Sequence changes in a minibinder against a bacterial transcriptional repressor

The target is a bacterial transcriptional repressor, or possibly one domain of it.

Target sequence: MSAHQTKQRKAITEAIQNAQGPLRPTEIQLIACQNVPRLGIATVYRTINMLLESGEIQAVPIAANDVRYEPTGRGHHHHFLCHSCNKVYDMHGCSGHMSKMIPDGFEMDDHEILIHGKCAACKKAKK

Starting binder sequence: DFEDILEELIEMLKFMPDMRQKMRRMLRKASKKGGGKASRKARRKVRAAFMAMYKFMKKTMKKLLKKLRKAAKQ

In silico complex, binder last:
Amino acid sequence: MSAHQTKQRKAITEAIQNAQGPLRPTEIQLIACQNVPRLGIATVYRTINMLLESGEIQAVPIAANDVRYEPTGRGHHHHFLCHSCNKVYDMHGCSGHMSKMIPDGFEMDDHEILIHGKCAACKKAKK
Amino acid sequence: DFEDILEELIEMLKFMPDMRQKMRRMLRKASKKGGGKASRKARRKVRAAFMAMYKFMKKTMKKLLKKLRKAAKQ
């Protein structure tokens, strides 16, 4: 891997690691461009794919055509989608009572919670 | 600006076969976790990650094609 590719990977990794929640590829590009000017979107996708394979990041599908990326290893957590700015934020904490919501005889493999609303910044900007 | 957009589209197309191969490799790893609940969870996460990336790449390619058509008319 060239010195240029190492800078690209570092900038993309740092953008993902320092975010308040999972980021879109275009958001990653925008942030990483602060350190690596003219970073192309194809390079962002290529780097994301490498980080997925290495296990450093994971995908967070918000909707069928809306995917965000976050670091692995942050434990069980959930997400909040702000409909005003379209950012996704990390939510920490879980009730631990999801098994009681499952019909009798069913087996839960996993669960994900996505809460929709308006973030504090967008609430404040309205007034 | 036409040539820059076309180059980015070509680079995305070159990357797609590699992505598919990496997905298969990760699915094989997930299957070796001994089966049951852990293996099902790992395989689901791998499939979701690559399906999600594939769908988002398709959306981005459509946007690049629209930009390419506009650049060709100018």

All structures and binding outcomes described here are computed predictions, not measurements.

1. The mutant F15N, M19A, R20K, K22T ranks worse than the starting design. All the changes lie in the binder's first helix, where they remove hydrophobic bulk and shorten basic side chains. Neither sequence has a reliable predicted position on the target, so contacts cannot explain the result. The starting design remains the running best.

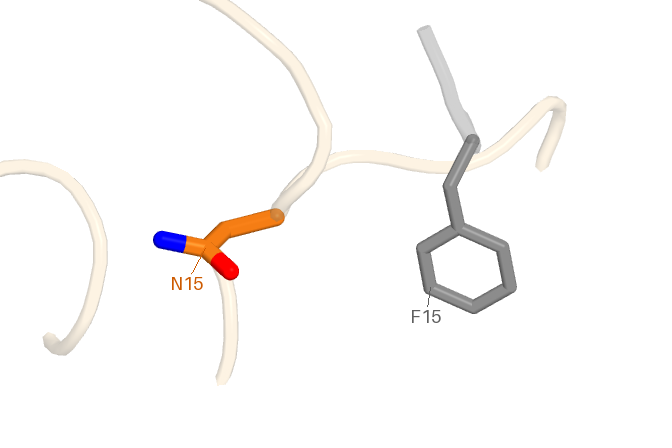
F15N, with the old binder laid onto the new pose and no target residue near enough to draw; close-ups show old side chains in gray, new ones in orange and target residues in blue. Each close-up shows one of several predicted models, with close polar atoms joined by dashes; the text goes by what most predictions agree on, which may be fewer bonds.

2. Together, E8R, R25W, F50W and T60S are predicted to impair binding. They reverse a charge in the first helix, put a tryptophan in each helix and trim a threonine to serine. The binder still has no settled pose, and the changes are dropped.

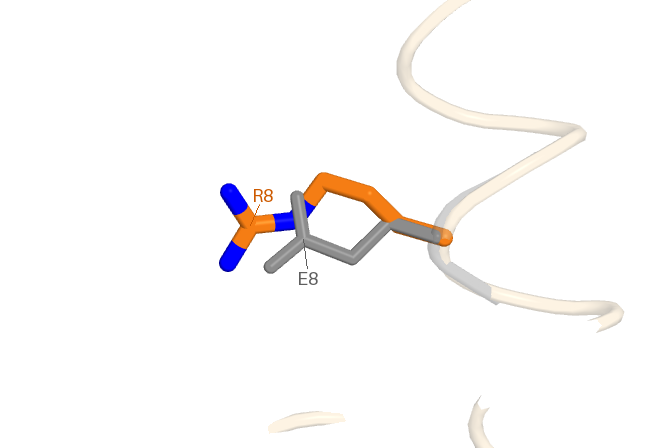
E8R, with the old binder superimposed on the new pose and no target residue within drawing range.

3. Predicted binding is weaker with E8K, R25K, A52L and F56Y. The first helix gains positive charge, while the second gains a larger aliphatic group and an aromatic hydroxyl. The placement stays uncertain, leaving no contacts to interpret.

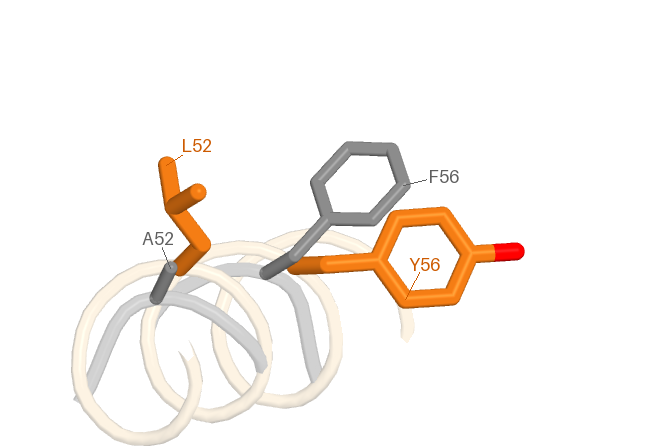
F56Y and A52L, with the old binder laid onto the new pose and no target residue close enough to show.

4. With E8L, K22N, K37I and F56L, predicted affinity decreases. The charged side chains become neutral, and an aromatic ring in the second helix becomes aliphatic. No trustworthy pose emerges, so the cause is unclear.

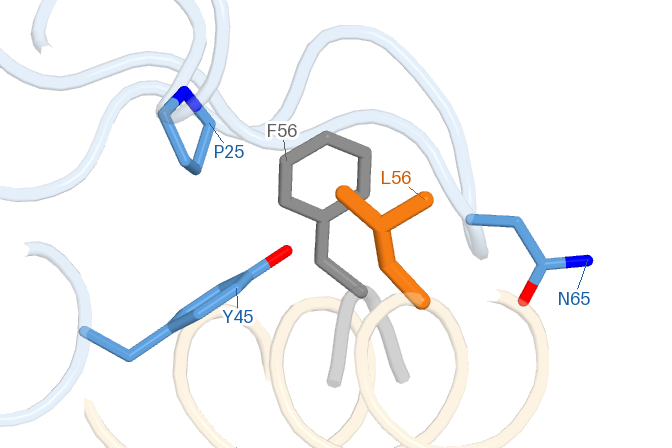
F56L with target Pro25, Tyr45 and Asn65.

5. The combination K37N, R44L, A52L, T60I is predicted to be damaging. It makes the binder's second helix less basic and more hydrophobic, but the added nonpolar surface brings no defined interface. The starting design is still the running best.

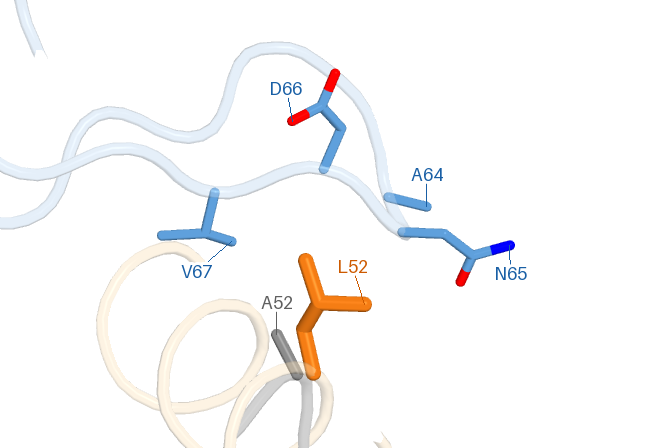
A52L with target Ala64, Asn65, Asp66 and Val67, the old binder laid onto the new pose.

6. The mutant carrying E11P, F15L, K45W and A49V ranks worse. Proline lacks a backbone NH and could disturb the first helix, but with several changes and no dependable pose, that is only a guess. None is kept.

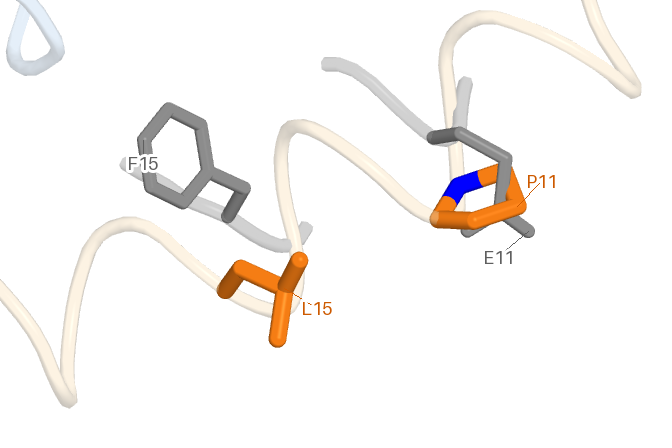
F15L and E11P, with the old binder overlaid on the new pose and no target residue near enough to draw.

7. K22V is predicted to improve binding greatly. The binder now takes a defined pose, with Val22 of its first helix resting against Asn49 and Glu53 on a target helix. Lysine might seem the natural partner for a glutamate, but this spot appears to suit a short side chain that can lie against the target's side chains and let the helices approach. The similarly shaped threonine gives no pose in mutant 1, though other changes accompany it there. K22V becomes the running best.

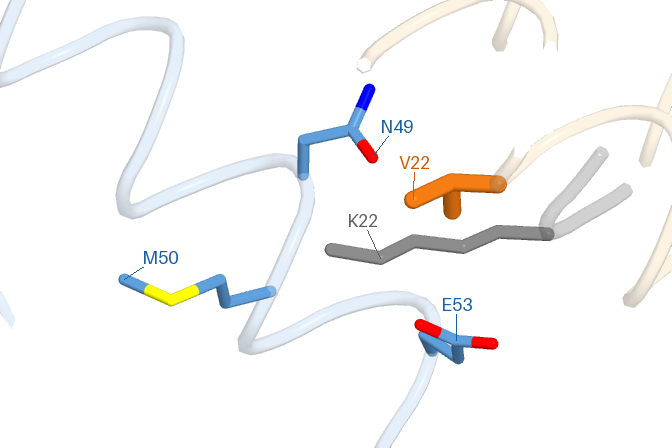
K22V with target Asn49, Met50 and Glu53.

8. Predicted affinity increases when A49T and F56E are added, both in the second helix. Binder Ala49 only grazes target Ala59 and Tyr69, whereas the larger Thr49 packs against target Leu52 and Ala59. Binder Phe56 lies against target Pro25, Tyr45 and Val67, with a hydrogen bond from its backbone to Tyr45. Its replacement, Glu56, only brushes target Tyr45, Asn65, Asp66 and Val67. Better filling at position 49 may outweigh the loss of the ring, or a polar residue may suit the edge of this patch, but the effects cannot be separated. Both changes enter the running best.

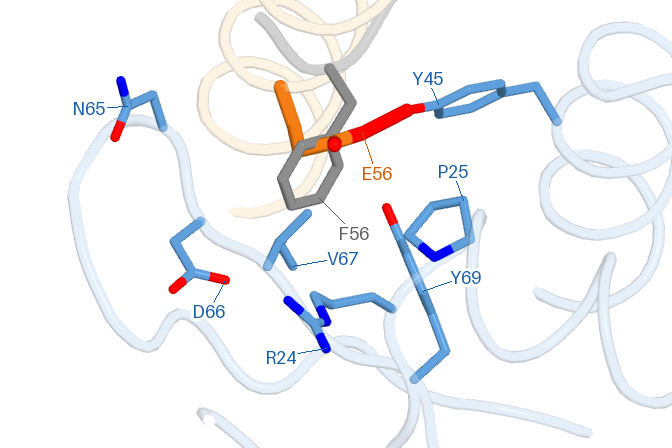
F56E with nearby target residues, including Pro25, Tyr45, Asn65, Asp66 and Val67.

9. F50K is predicted to impair binding. Phe50, in the binder's second helix, makes glancing contact with target Asn49 and Leu52, and Lys50 makes no lasting contact. The ring may provide some nonpolar cover at the rim or help hold the binder's helices together, although such light contacts explain little. The running best keeps Phe50.

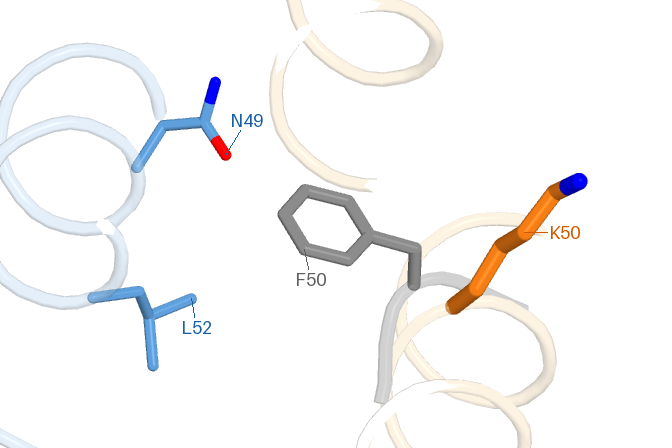
F50K with target Asn49 and Leu52.

10. The pair M12L and F15N is predicted to be tolerated, with essentially no change in rank. In the first helix, Leu12 covers target Ala42 and Tyr45 as Met12 does. Binder Phe15 packs against target Tyr45, Arg46 and Asn49, while the smaller Asn15 keeps the Arg46 contact and hydrogen-bonds to the backbone of Ala42.

Other contacts shift too. Binder Met53 settles onto target Leu52 and Val67, and binder Glu56 onto target Tyr45. In exchange, binder Glu8 loses its hydrogen bond to the target's Ile41 backbone, binder Asp18 its salt bridge to target Arg46, and binder Val22 its packing on target Asn49. Gains and losses seem to cancel, and the running best is unchanged.

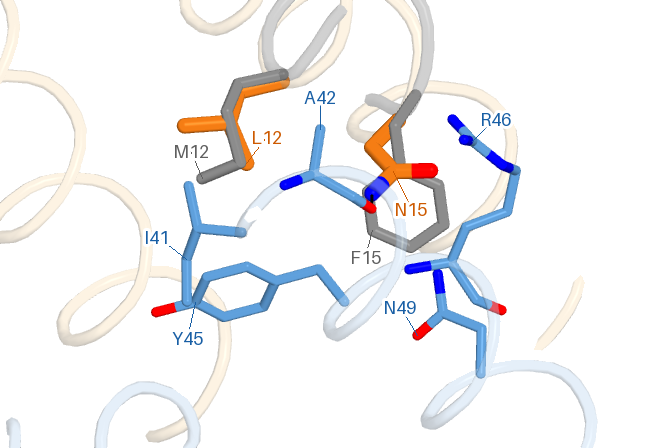
F15N and M12L with target Ile41, Ala42, Tyr45, Arg46 and Asn49.

11. Predicted binding is far weaker for E8R, K45N, F50L and T60V. Binder Glu8 sits against target Gly40 and hydrogen-bonds to the backbone of Ile41 and Ala42, at the start of a helix, where free NH groups typically welcome a carboxylate. Arg8 gives this up and brings positive charge close to target Arg38. At binder position 60, valine keeps threonine's packing on target Ile41, but has no hydroxyl to hydrogen-bond to target Tyr45 and no longer packs against it.

Binder Leu50 loses the phenylalanine's light contacts. Small gains, with binder Asn45 skimming target Pro61 and binder Met53 reaching target Asn49, do not compensate. The charge reversal and the missing hydroxyl are the likeliest causes, though neither is tested alone. The mutant is discarded.

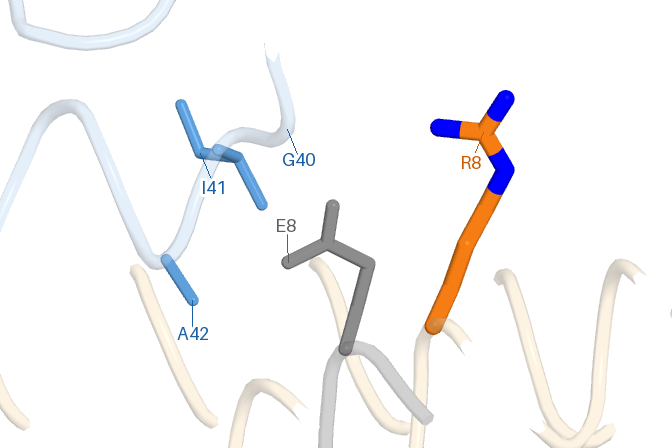
E8R with target Gly40, Ile41 and Ala42.

12. K29R leaves predicted affinity about the same. Lys29, in the binder's first helix, is only just in reach of target Glu53, and Arg29 hydrogen-bonds to that residue's backbone. A bond at the edge of an interface competes with water, which may be why it adds so little. Lys29 stays in the running best.

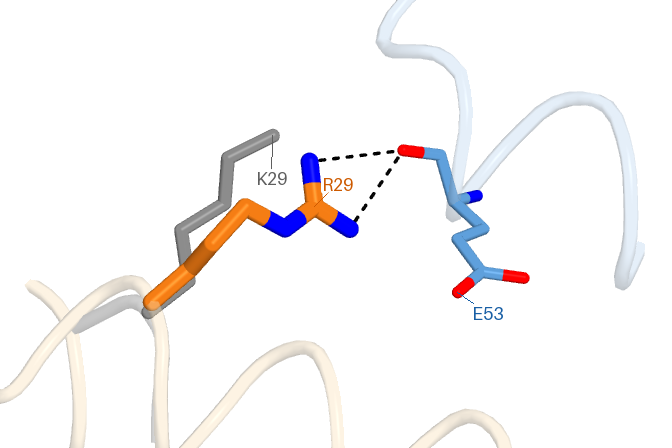
K29R with target Glu53.

13. R25P is predicted to be damaging. Binder Arg25 forms a salt bridge with target Glu53, which the short, uncharged Pro25 hardly reaches. The salt bridge from binder Asp18 to target Arg46 also disappears. Proline may bend the first helix as well, so the cost could reflect both lost charge pairing and a strained backbone. Arg25 is retained.

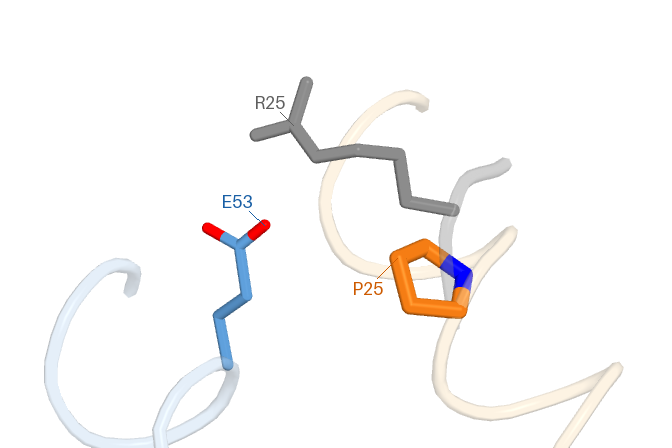
R25P with target Glu53.

14. The mutant E8D, F15Y, V22T, E56D ranks level with the running best. Binder Asp8 packs on target Ile41 but lacks the longer glutamate's hydrogen bonds to the target backbone. Binder Tyr15 keeps the ring's packing on target Tyr45, Arg46 and Asn49 and adds a hydrogen bond to Asn49. Binder Thr22 preserves valine's contacts with target Asn49 and Glu53 and also bonds to Asn49, suggesting that compact shape matters more here than a purely nonpolar surface.

In the second helix, Asp56 turns the glutamate's loose contacts into packing on target Tyr45 and Val67, with a hydrogen bond to Tyr45. Binder Asp18 loses its salt bridge to target Arg46. The new bonds appear only to offset the lost ones, and nothing is carried forward.

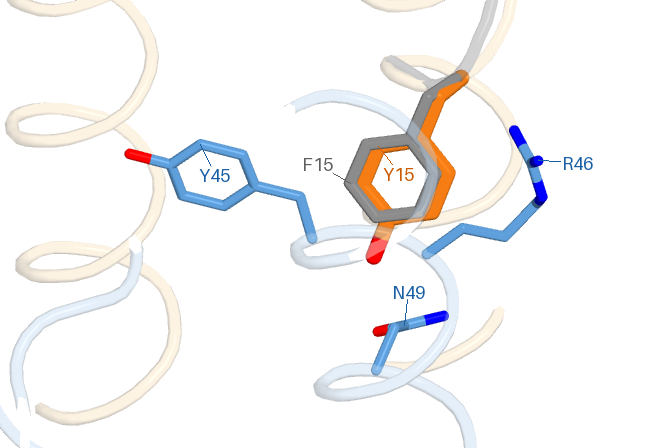
F15Y with target Tyr45, Arg46 and Asn49.

15. Predicted affinity decreases with E56P. Like the glutamate, binder Pro56 only skims target Tyr45, Asn65 and Val67. The larger difference lies a turn further along the helix, where binder Thr60 loses both its hydrogen bond and its packing with target Tyr45. Binder Met12 gains contact with target Ile41, apparently too little to compensate. Proline probably distorts the helix that presents Thr60, and the running best keeps Glu56.

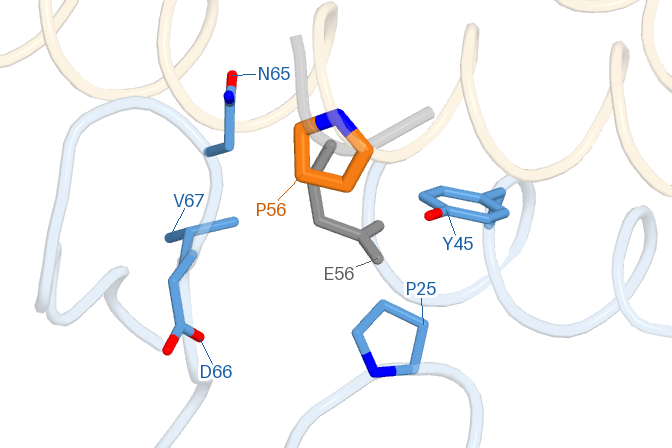
E56P with target Pro25, Tyr45, Asn65, Asp66 and Val67.

16. The set F15N, A48I, F50K, L65I is predicted to be advantageous. Replacing the binder's Phe15, Asn15 still packs on target Tyr45 and Arg46, hydrogen-bonds to the backbone of Ala42 and uses its own backbone to bond to Asn49. In the second helix, Ile48 reaches target Pro61, which Ala48 does not, giving a nonpolar match for the proline ring. Binder Lys50 loses the phenylalanine's faint contacts, and position 65 stays clear of the target with either side chain.

Elsewhere, binder Lys37 hydrogen-bonds to the backbone of target Met108, binder Arg40 pairs with target Asp109, and binder Met53 packs on target Leu52. Lost are the links from binder Glu8 to the target's Ile41 backbone, from binder Asp18 to target Arg46, and from binder Met26 to target Glu53. Since F50K alone ranks worse and F15N is neutral alongside M12L, Ile48 and the added contacts with the target's acidic loop are plausible sources of the gain, but no mutant isolates them. The whole set passes into the running best.

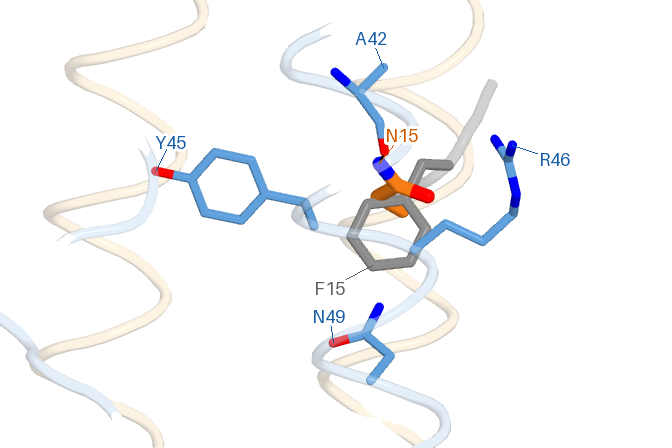
F15N with target Ala42, Tyr45, Arg46 and Asn49.

17. N15H with R40Y is predicted to impair binding severely. Binder His15 keeps only the packing on target Arg46, losing the asparagine's hydrogen bonds to Ala42 and Asn49 and its contact with Tyr45. Binder Arg40 forms salt bridges with target Glu107 and Asp109, while the neutral Tyr40 finds no stable partner. Binder Lys37 trades its bond to the target's Met108 backbone for a salt bridge with Glu107, and binder Met19 meets target Asn49, but these do not make up the loss. Position 15 accepts rings in earlier designs, so the lost charge at position 40 may matter more, though both changes could contribute. Neither is kept.

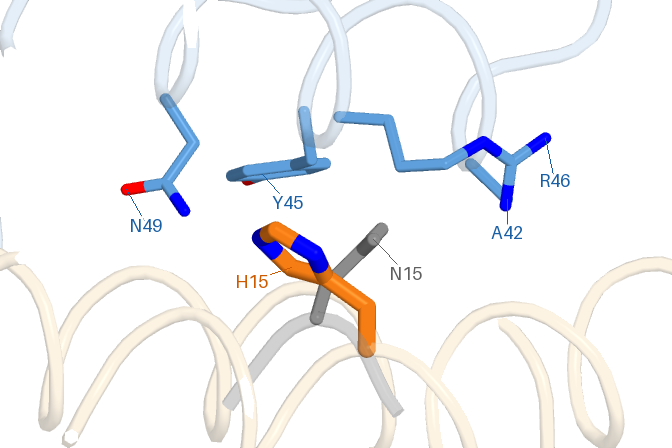
N15H with target Ala42, Tyr45, Arg46 and Asn49.

The best design overall is mutant 16, which differs from the start by F15N, K22V, A48I, A49T, F50K, F56E and L65I. It ranks far better than the starting design, and its interface is predicted with confidence.

Final binder sequence: DFEDILEELIEMLKNMPDMRQVMRRMLRKASKKGGGKASRKARRKVRITKMAMYKEMKKTMKKLIKKLRKAAKQ

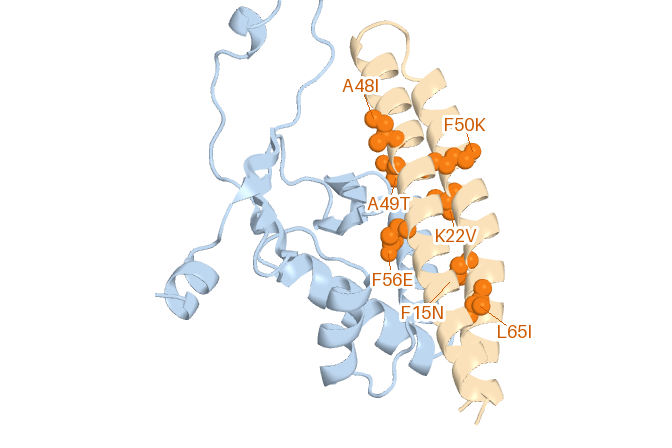
The whole final complex, with the target in pale blue, the binder in pale orange and the side chains that differ from the start as orange spheres.

Against this target, the predictions favor a binder whose first helix follows the target helix from Ile41 to Glu53. A compact residue at binder position 22, valine or probably threonine, has the clearest support, with Arg25 nearby to pair with target Glu53. In the best model, binder Glu8 bonds to the target's Ala42 backbone and binder Glu11 pairs with target Arg46. Methionine or leucine at position 12 covers target Ala42 and Tyr45, while position 15 can use either an aromatic ring or a hydrogen-bonding asparagine.

On the second helix, the predictions favor binder Ile48, Thr49 and Met53 against the largely nonpolar patch of target Pro61, Ala59, Leu52, Val67 and Tyr69. Target Tyr45 is surrounded by binder Met57, an acidic residue at position 56 and the hydroxyl-bearing Thr60. The target's acidic loop suits basic partners, with binder Arg40 meeting Glu107 and Asp109, Lys37 the Met108 backbone, and Lys41 and Lys45 meeting Asp110.

The predictions argue against proline at binder positions 25 and 56. Less directly, since these changes come in combination, they also disfavor positive charge at position 8, loss of the hydroxyl at 60 and loss of the basic side chain at 40.